# Fitting a small helical binder to a UBC domain

How does a small protein grip a surface where greasy side chains sit among hydroxyls and charges? Covering nonpolar atoms is favorable, but a polar group that gives up its water needs a new partner. This site on a UBC core domain-containing protein from Stentor coeruleus poses that problem across its helices and loops.

Target sequence: MRSRACRRLEKELVQIKRDHSSFEVIPSEDEELKWRVIFSAPEDCIYTGEKYALNFTFDDTYPVESPEVVFVGKPPVHEHVYSNGFICLSSLHSGWRPSFTVASTVLSIISMLASAKNKKKPKDDKEVVRTTKGQRSKDQSWEFHDETC

Starting minibinder, 72 residues: DDDDDDDDDDIEEQNPEFVFQIIFVILNLIENGKKKAAEFIIKQVLKVFPGSKDVPELLEELKILLKELEKQ

Modelled complex:
């Protein structure tokens, strides 16, 4: 029994492996519809030389609805990235479109990092981390005040 | 009966809005002197969108921009 989400993700995985690019996708051994993505920060930015990991969690609504995407391990220090790994980026939430893919999503996150001028946490980092414990990033009511990121 | 279940057209189609949004990022990087970051992002966009069916003019403009950056 294969859902539309599973078929879509199989096609995406083939395309990503063919293109081989700047990131690696590691599907979960134990959980359906969960991918780890490892990428290096671009050159010529304040994160150059760093590697980061993302967890993508999908369900059967993908790609009509966005996946949950969070940093795992040590997240970058960025005005739109919380210390628990949550990402405040409209294309992951209200700005998601079904034509987006894992690859385009990783590219959006890389672009967000490349655009940063300073390493600063969100001003509400402690409050958000405390109040969202045990909850999903995609279920939060995000306000996107700054379009530059 | 749809035996190949090939309703992936909107999934595999290139999204011009996405490419346009990334172009804004690329131009901003260039304006701020982050030339290598801009080059990297352009190369990734061209890999993510290997065909030119849906956004051929935008992809061609990115190729031209990449050549100009590499000349500097």
């Amino acid at each position: 029994m294969r859902s539309r989400a599973c078929r879509r993700l199989e096609k995406e995985l083939v395309q990503i492996k063919r293109d081989h690019s700047s990131f690696e996708v590691i599907p979960s051994e134990d959980e359906e519809l969960k991918w780890r993505v490892i990428f290096s920060a671009p050159e010529d930015c304040i994160y150059t030389g760093e590697k980061y990991a993302l967890n993508f969690t999908f369900d059967d609504t993908y790609p009509v609805e966005s996946p949950e995407v969070v940093f795992v391990g040590k997240p970058p220090v960025h005005e739109h990235v919380y210390s628990n790994g949550f990402i405040c980026l409209s294309s992951l939430h209200s700005g998601w479109r079904p034509s987006f893919t894992v690859a385009s999503t990783v590219l959006s996150i890389i672009s967000m990092l490349a655009s940063a001028k300073n390493k600063k946490k969100p001003k509400d980092d402690k409050e958000v981390v405390r109040t969202t414990k045990g909850q999903r990033s995609k279920d939060q009511s995000w306000e996107f005040h700054d379009e530059t990121c | 009966d749809d035996d190949d279940d090939d309703d992936d057209d909107d999934i595999e189609e290139q999204n011009p809005e996405f490419v346009f949004q990334i172009i804004f990022v690329i131009l901003n990087l260039i304006e701020n002197g982050k030339k290598k970051a801009a080059e990297f992002i352009i190369k990734q966009v061209l890999k993510v969108f290997p065909g030119s069916k849906d956004v051929p003019e935008l992809l061609e403009e990115l190729k031209i921009l990449l050549k100009e950056l590499e000349k500097q």

All structures and outcomes here are computed, so treat them as plausible estimates rather than measurements. Each candidate is compared with the parent sequence, the best design up to that point.

## 1. F40I

Is F40I good or bad for binding?

Prediction: Very bad. In the binder's third helix, Phe40 rests against target Ser22 and Pro42. With isoleucine, no reliable bound arrangement emerges, which suggests that a smaller, branched side chain cannot replace the flat ring.

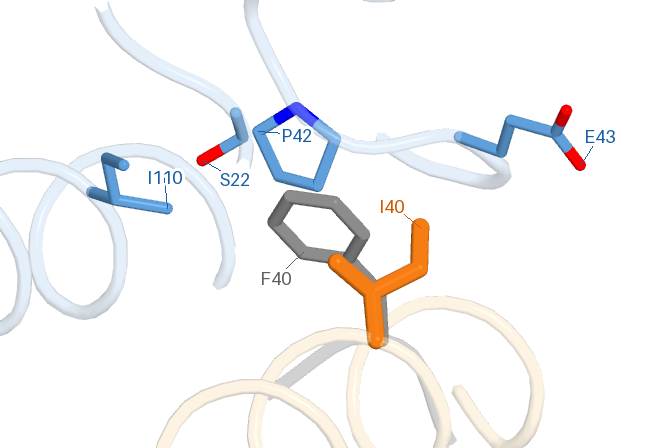
F40I is overlaid on the parent's pose near target Ser22 and Pro42, with the old side chain gray, the new orange and target residues blue. The close-ups each come from a single predicted structure, whose polar contacts are dashed; only those that persist from model to model count as bonds in the text.

## 2. I22M and L29W

Does the I22M, L29W candidate retain, exceed or fall short of the parent's binding?

Prediction: It retains it. In the binder's second helix, Met22 settles against target Ser111, which isoleucine only grazes. Trp29 keeps leucine's contact with target Ala114, reaches Ser111 and hydrogen-bonds to Ser115. However, binder Phe18 loses target Phe100 and binder Val25 loses Ser111, so gains and losses may cancel. Neither mutation is kept.

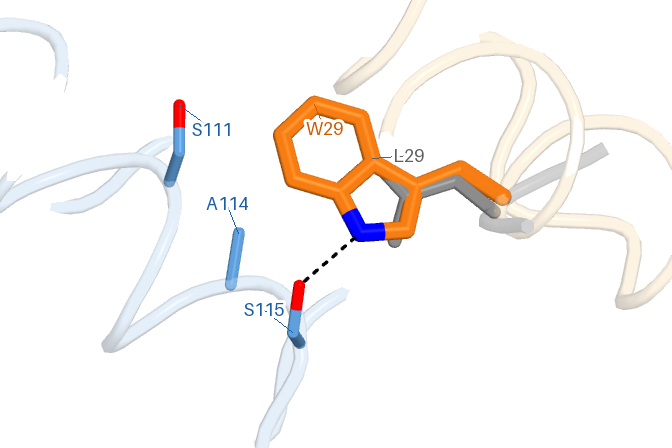
L29W is shown with target Ser111, Ala114 and Ser115.

## 3. D7N and E12S

Do D7N and E12S undermine what the parent sequence does well?

Prediction: No, the candidate keeps pace. Binder Asp7, in the first helix, only brushes target Arg4, and Asn7 has no steady partner. Loop position 12 has none before or after. Little seems to be at stake, and the parent stays.

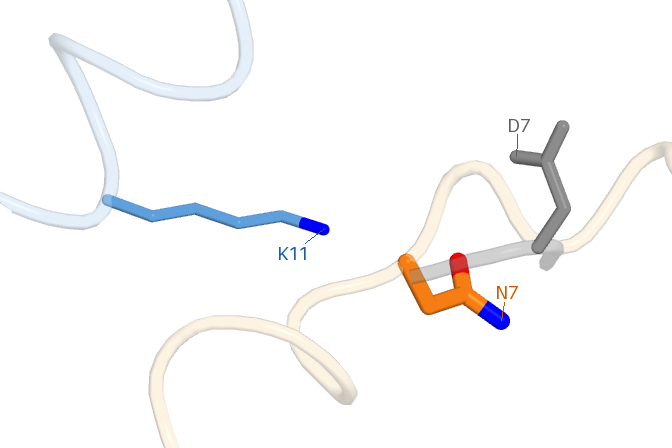
D7N is shown near target Lys11, with the parent overlaid on the new pose.

## 4. E17Y and F40M

Do E17Y and F40M weaken or strengthen binding?

Prediction: They weaken it. Tyrosine lacks the charge for the salt bridge from Glu17, in the binder's second helix, to target Arg97. Methionine removes the ring lying against target Ser22 and Pro42. The candidate cannot be placed with confidence, and either loss could be responsible.

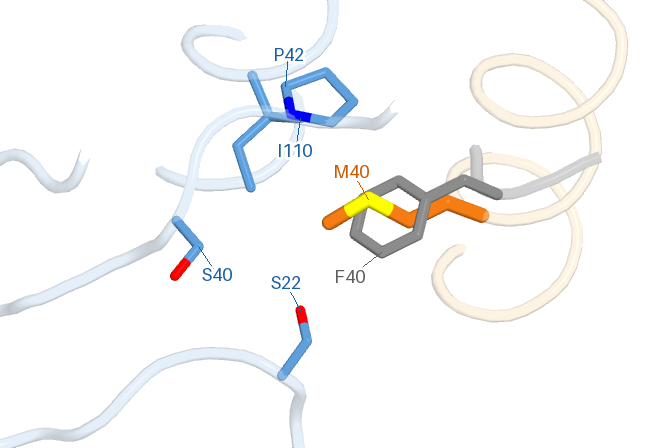
F40M is shown with target Ser22, Ser40, Pro42 and Ile110.

## 5. V48E

Does V48E strengthen the binder's hold on the target?

Prediction: Yes, it does. Val48, in the binder's third helix, touches target Ala103, whereas the longer glutamate hydrogen-bonds to target His20 and Thr101. Its carboxylate probably suits these polar neighbors, to which valine's side chain cannot bond. Binder Gln44 also gains a hydrogen bond to His20, and binder Lys36 meets target Glu43. This candidate becomes the parent sequence.

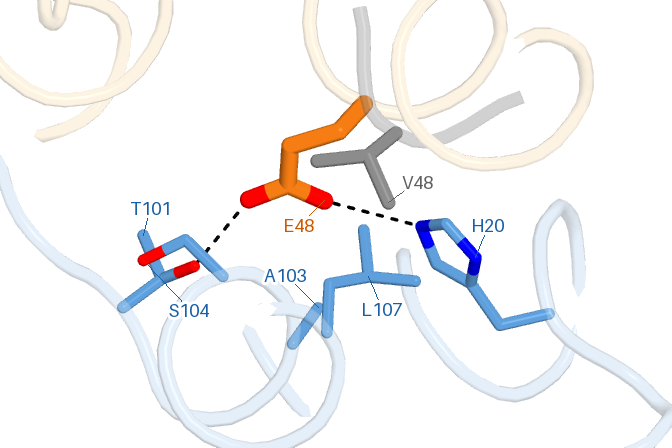
V48E is shown with target His20, Thr101 and Ala103.

## 6. F49H

Does F49H leave binding intact?

Prediction: No, it impairs binding. Phe49, in the binder's third helix, merely skims target Ser104, and histidine makes no lasting contact. So small a difference does not explain the result, though the nonpolar ring might support the binder's own fold.

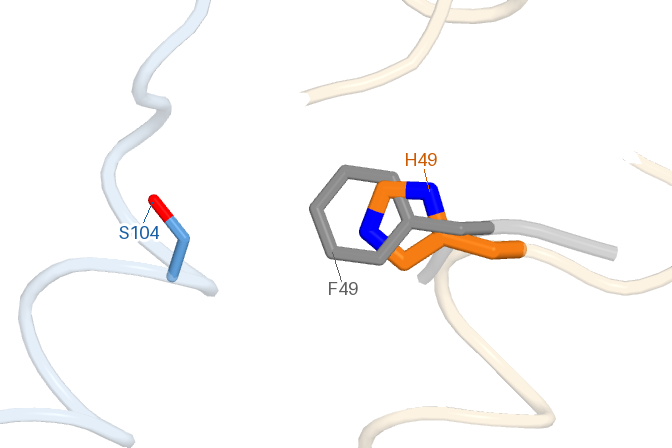
F49H is shown beside target Ser104.

## 7. F18V and Q44R

Are F18V and Q44R good or bad for binding?

Prediction: Very bad. Phe18, in the binder's second helix, covers target Phe100, Ser104 and Leu107. Gln44, in the third, bonds to target His20 and leans on Leu107. The candidate has no dependable pose. Valine may leave a hollow, or arginine may force a charge against nonpolar surface, but this pairing cannot separate the two.

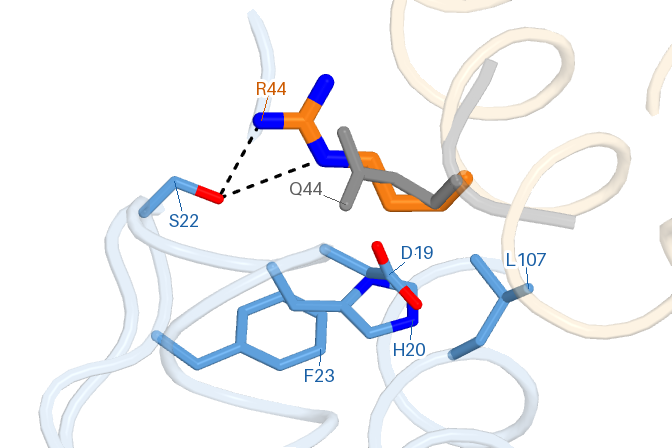
Q44R is shown with target His20, Phe23 and Leu107.

## 8. K35N and K36L

Does the K35N, K36L candidate retain, exceed or fall short of the parent's binding?

Prediction: It retains it. At the start of the binder's third helix, residue 35 grazes target Asp44 either way. Leu36, like lysine, lies against target Glu43 and Asp44 and makes a backbone hydrogen bond to Asp44. That bond needs no positive side chain, which may explain the tolerance. The parent is unchanged.

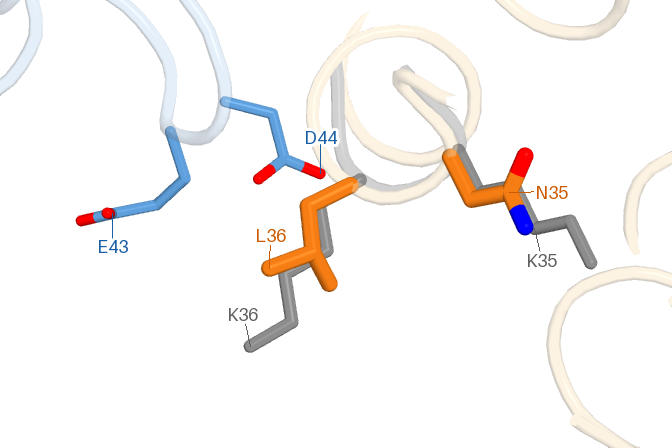
K35N and K36L are shown with target Glu43 and Asp44.

## 9. D9N and I41V

Do D9N and I41V undermine what the parent does well?

Prediction: Yes, they undermine it. Ile41, in the binder's third helix, presses on target Ser111, which valine, one carbon smaller, hardly reaches. In the binder's loop, Asn9 loses aspartate's faint contacts with target Arg4 and Lys11. Looser packing and lost charge attraction are both plausible causes.

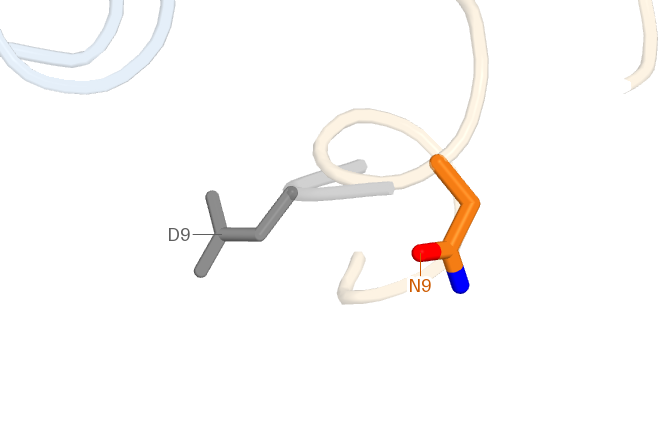
D9N is shown with the parent overlaid on the new pose and no target residue near enough to draw.

## 10. E17D and L29Y

Do E17D and L29Y weaken or strengthen binding?

Prediction: They weaken it greatly. No convincing complex emerges. Binder Asp17 keeps glutamate's charge but may be too short to bridge to target Arg97. Tyr29 may fit poorly where leucine meets target Ala114, although the tolerated tryptophan in candidate 2 argues against bulk alone as the cause.

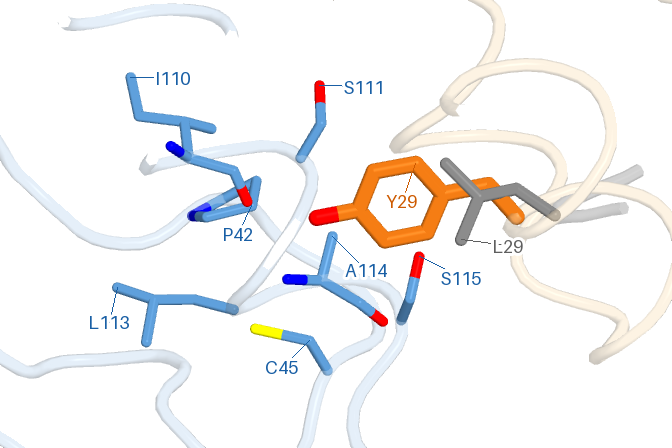
L29Y is overlaid on the parent's pose near target Ser111, Ala114 and Ser115.

## 11. N15Q

Does N15Q strengthen the binder's hold?

Prediction: No, binding stays about level. The binder's loop residue Asn15 hydrogen-bonds to target Ser99 and touches Phe100, while glutamine simply rests on Ser99. That hydrogen bond seems to be worth little, perhaps because water can replace it. Asn15 stays.

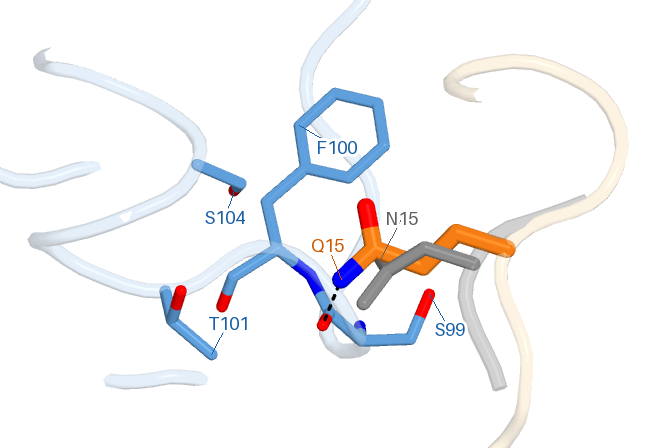
N15Q is shown with target Ser99 and Phe100.

## 12. D9F and I41H

Do D9F and I41H leave binding intact?

Prediction: No, they impair it severely. The candidate finds no trustworthy pose. Binder position 9 again loses its charge near target Arg4 and Lys11, and a polar ring replaces Ile41 against target Ser111. Candidate 9 alters the same two positions, so at least one appears to matter, but we cannot tell which.

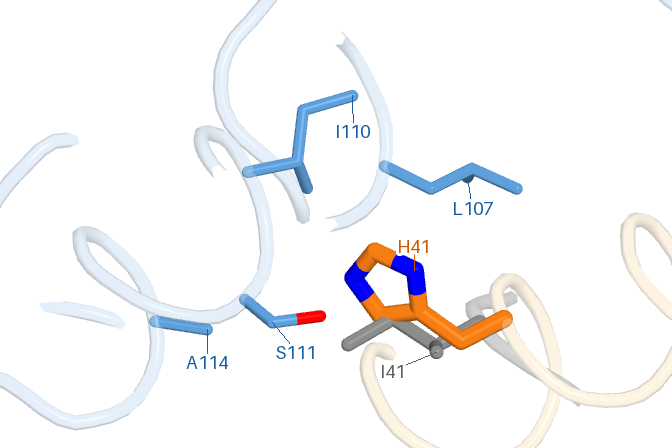
I41H is overlaid on the parent's pose near target Leu107, Ile110 and Ser111.

## 13. K35I and E48Y

Are K35I and E48Y good or bad for binding?

Prediction: Bad. Binder residue 35 still only brushes target Asp44. Tyr48 lies against target Ile16, Phe23 and Ala103 and bonds to Ser21, while binder Phe40 picks up Ser22 and Pro42. Yet glutamate's hydrogen bonds to target His20 and Thr101 disappear, as does binder Gln44's bond to His20. The added packing apparently fails to repay those losses.

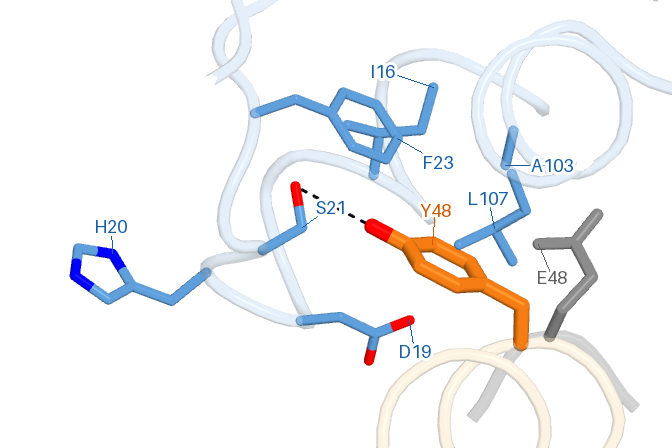
E48Y is shown with target Ile16, His20, Ser21, Phe23 and Ala103.

## 14. Q44M and P50K

Does the Q44M, P50K candidate retain, exceed or fall short of the parent's binding?

Prediction: It far exceeds it. Binder Met44 gives up the bond to target His20 and nestles among Phe23, Leu107 and Ile110, a natural setting for a flexible nonpolar chain. In the binder's loop, Lys50 forms a salt bridge with target Asp19, despite the like charge of nearby Arg18, where proline has no steady partner. Binder Ala37 and Phe40 also gain packing. Either mutation may drive the gain, and both enter the parent sequence.

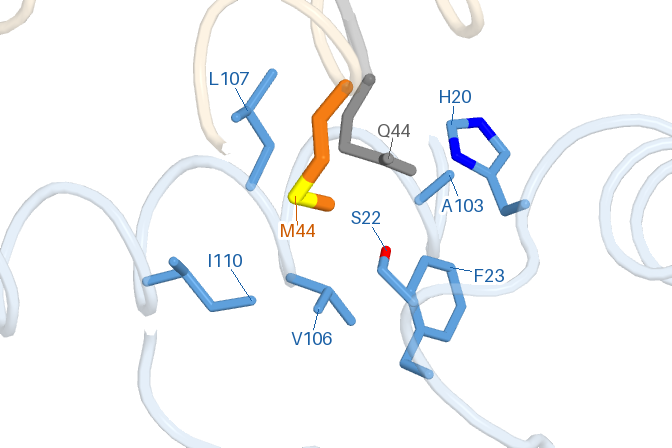
Q44M is shown with target His20, Phe23, Leu107 and Ile110.

## 15. N15H and F40H

Do N15H and F40H undermine what the parent does well?

Prediction: Yes, they undermine it. Binder Phe40 now spans target Ser22, Pro42 and Ile110, but the smaller, more polar histidine holds only Pro42. Binder residue 15 shifts from skimming target Ser99 and Phe100 to resting on Arg97. Reduced coverage at position 40 would fit the earlier candidates, although His15 may contribute.

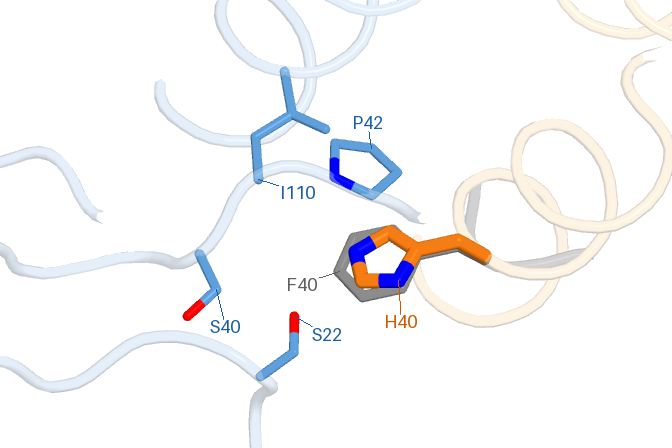
F40H is shown with target Ser22, Pro42 and Ile110.

## 16. E13R and Q14E

Do E13R and Q14E weaken or strengthen binding?

Prediction: They strengthen it. In the binder's loop, Glu13 has no steady partner, whereas the longer arginine hydrogen-bonds to target Gln15 and lies against Thr101. Binder residue 14 grazes target Ser99 either way. Binder Ile11 gains contact with target Arg8, Lys11 and Glu12, suggesting a better-seated loop, though binder Glu48 loses touch with Ser104. Both mutations are kept, their separate shares unknown.

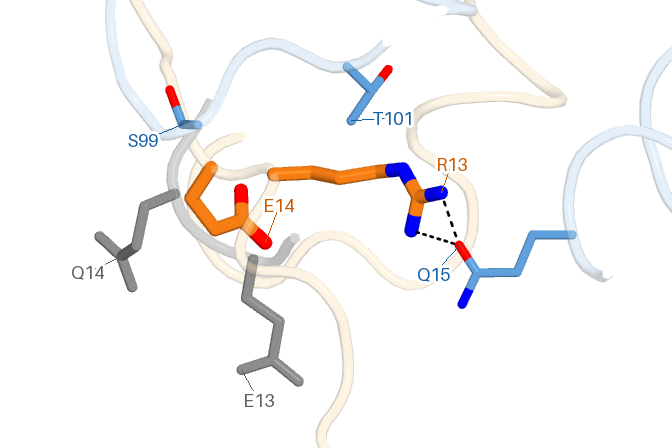
E13R and Q14E are shown near target Gln15, Ser99 and Thr101, with the parent overlaid on the new pose.

## What does this target want from a binder?

Candidate 16 is the best design overall. It carries E13R, Q14E, Q44M, V48E and P50K, and is predicted to bind far better than the starting design.

Final sequence: DDDDDDDDDDIERENPEFVFQIIFVILNLIENGKKKAAEFIIKMVLKEFKGSKDVPELLEELKILLKELEKQ

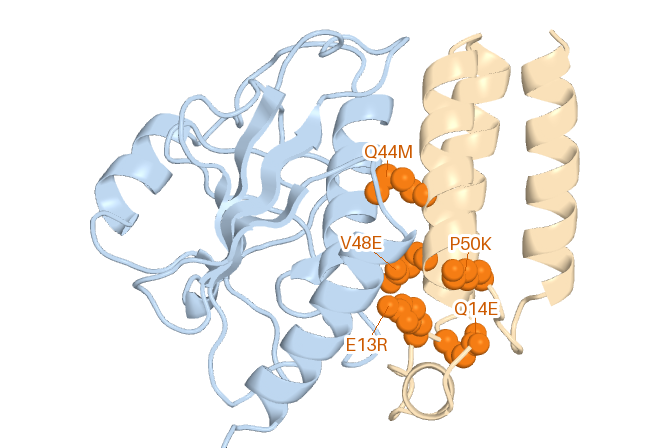
The whole final complex shows the target in pale blue, the binder in pale orange and the changed side chains as orange spheres.

The predictions favor a nonpolar center. Binder Phe18, Met44 and Val45 gather around target Leu107, while binder Phe40 covers Ser22, Pro42 and Ile110, and binder Ile41 meets Ser111. Of these, only position 40 is tested alone, and every candidate that replaces its phenylalanine fares worse.

Around that center, they favor long polar side chains that reach a partner: binder Glu48 to target His20 and Thr101, Lys50 to target Asp19, and Arg13 to target Gln15. Keeping binder Glu17 and Asp9 also looks prudent, although neither is changed alone and the Glu17 salt bridge is not among the final contacts. Binder positions 35 and 36 hydrogen-bond to target Asp44 through their backbone and appear more forgiving.

The predictions argue against shrinking the central side chains, making them polar or charged, or trading Glu48's hydrogen bonds for aromatic bulk. They reward side chains whose chemistry matches their neighbors more reliably than those that simply touch more of the target.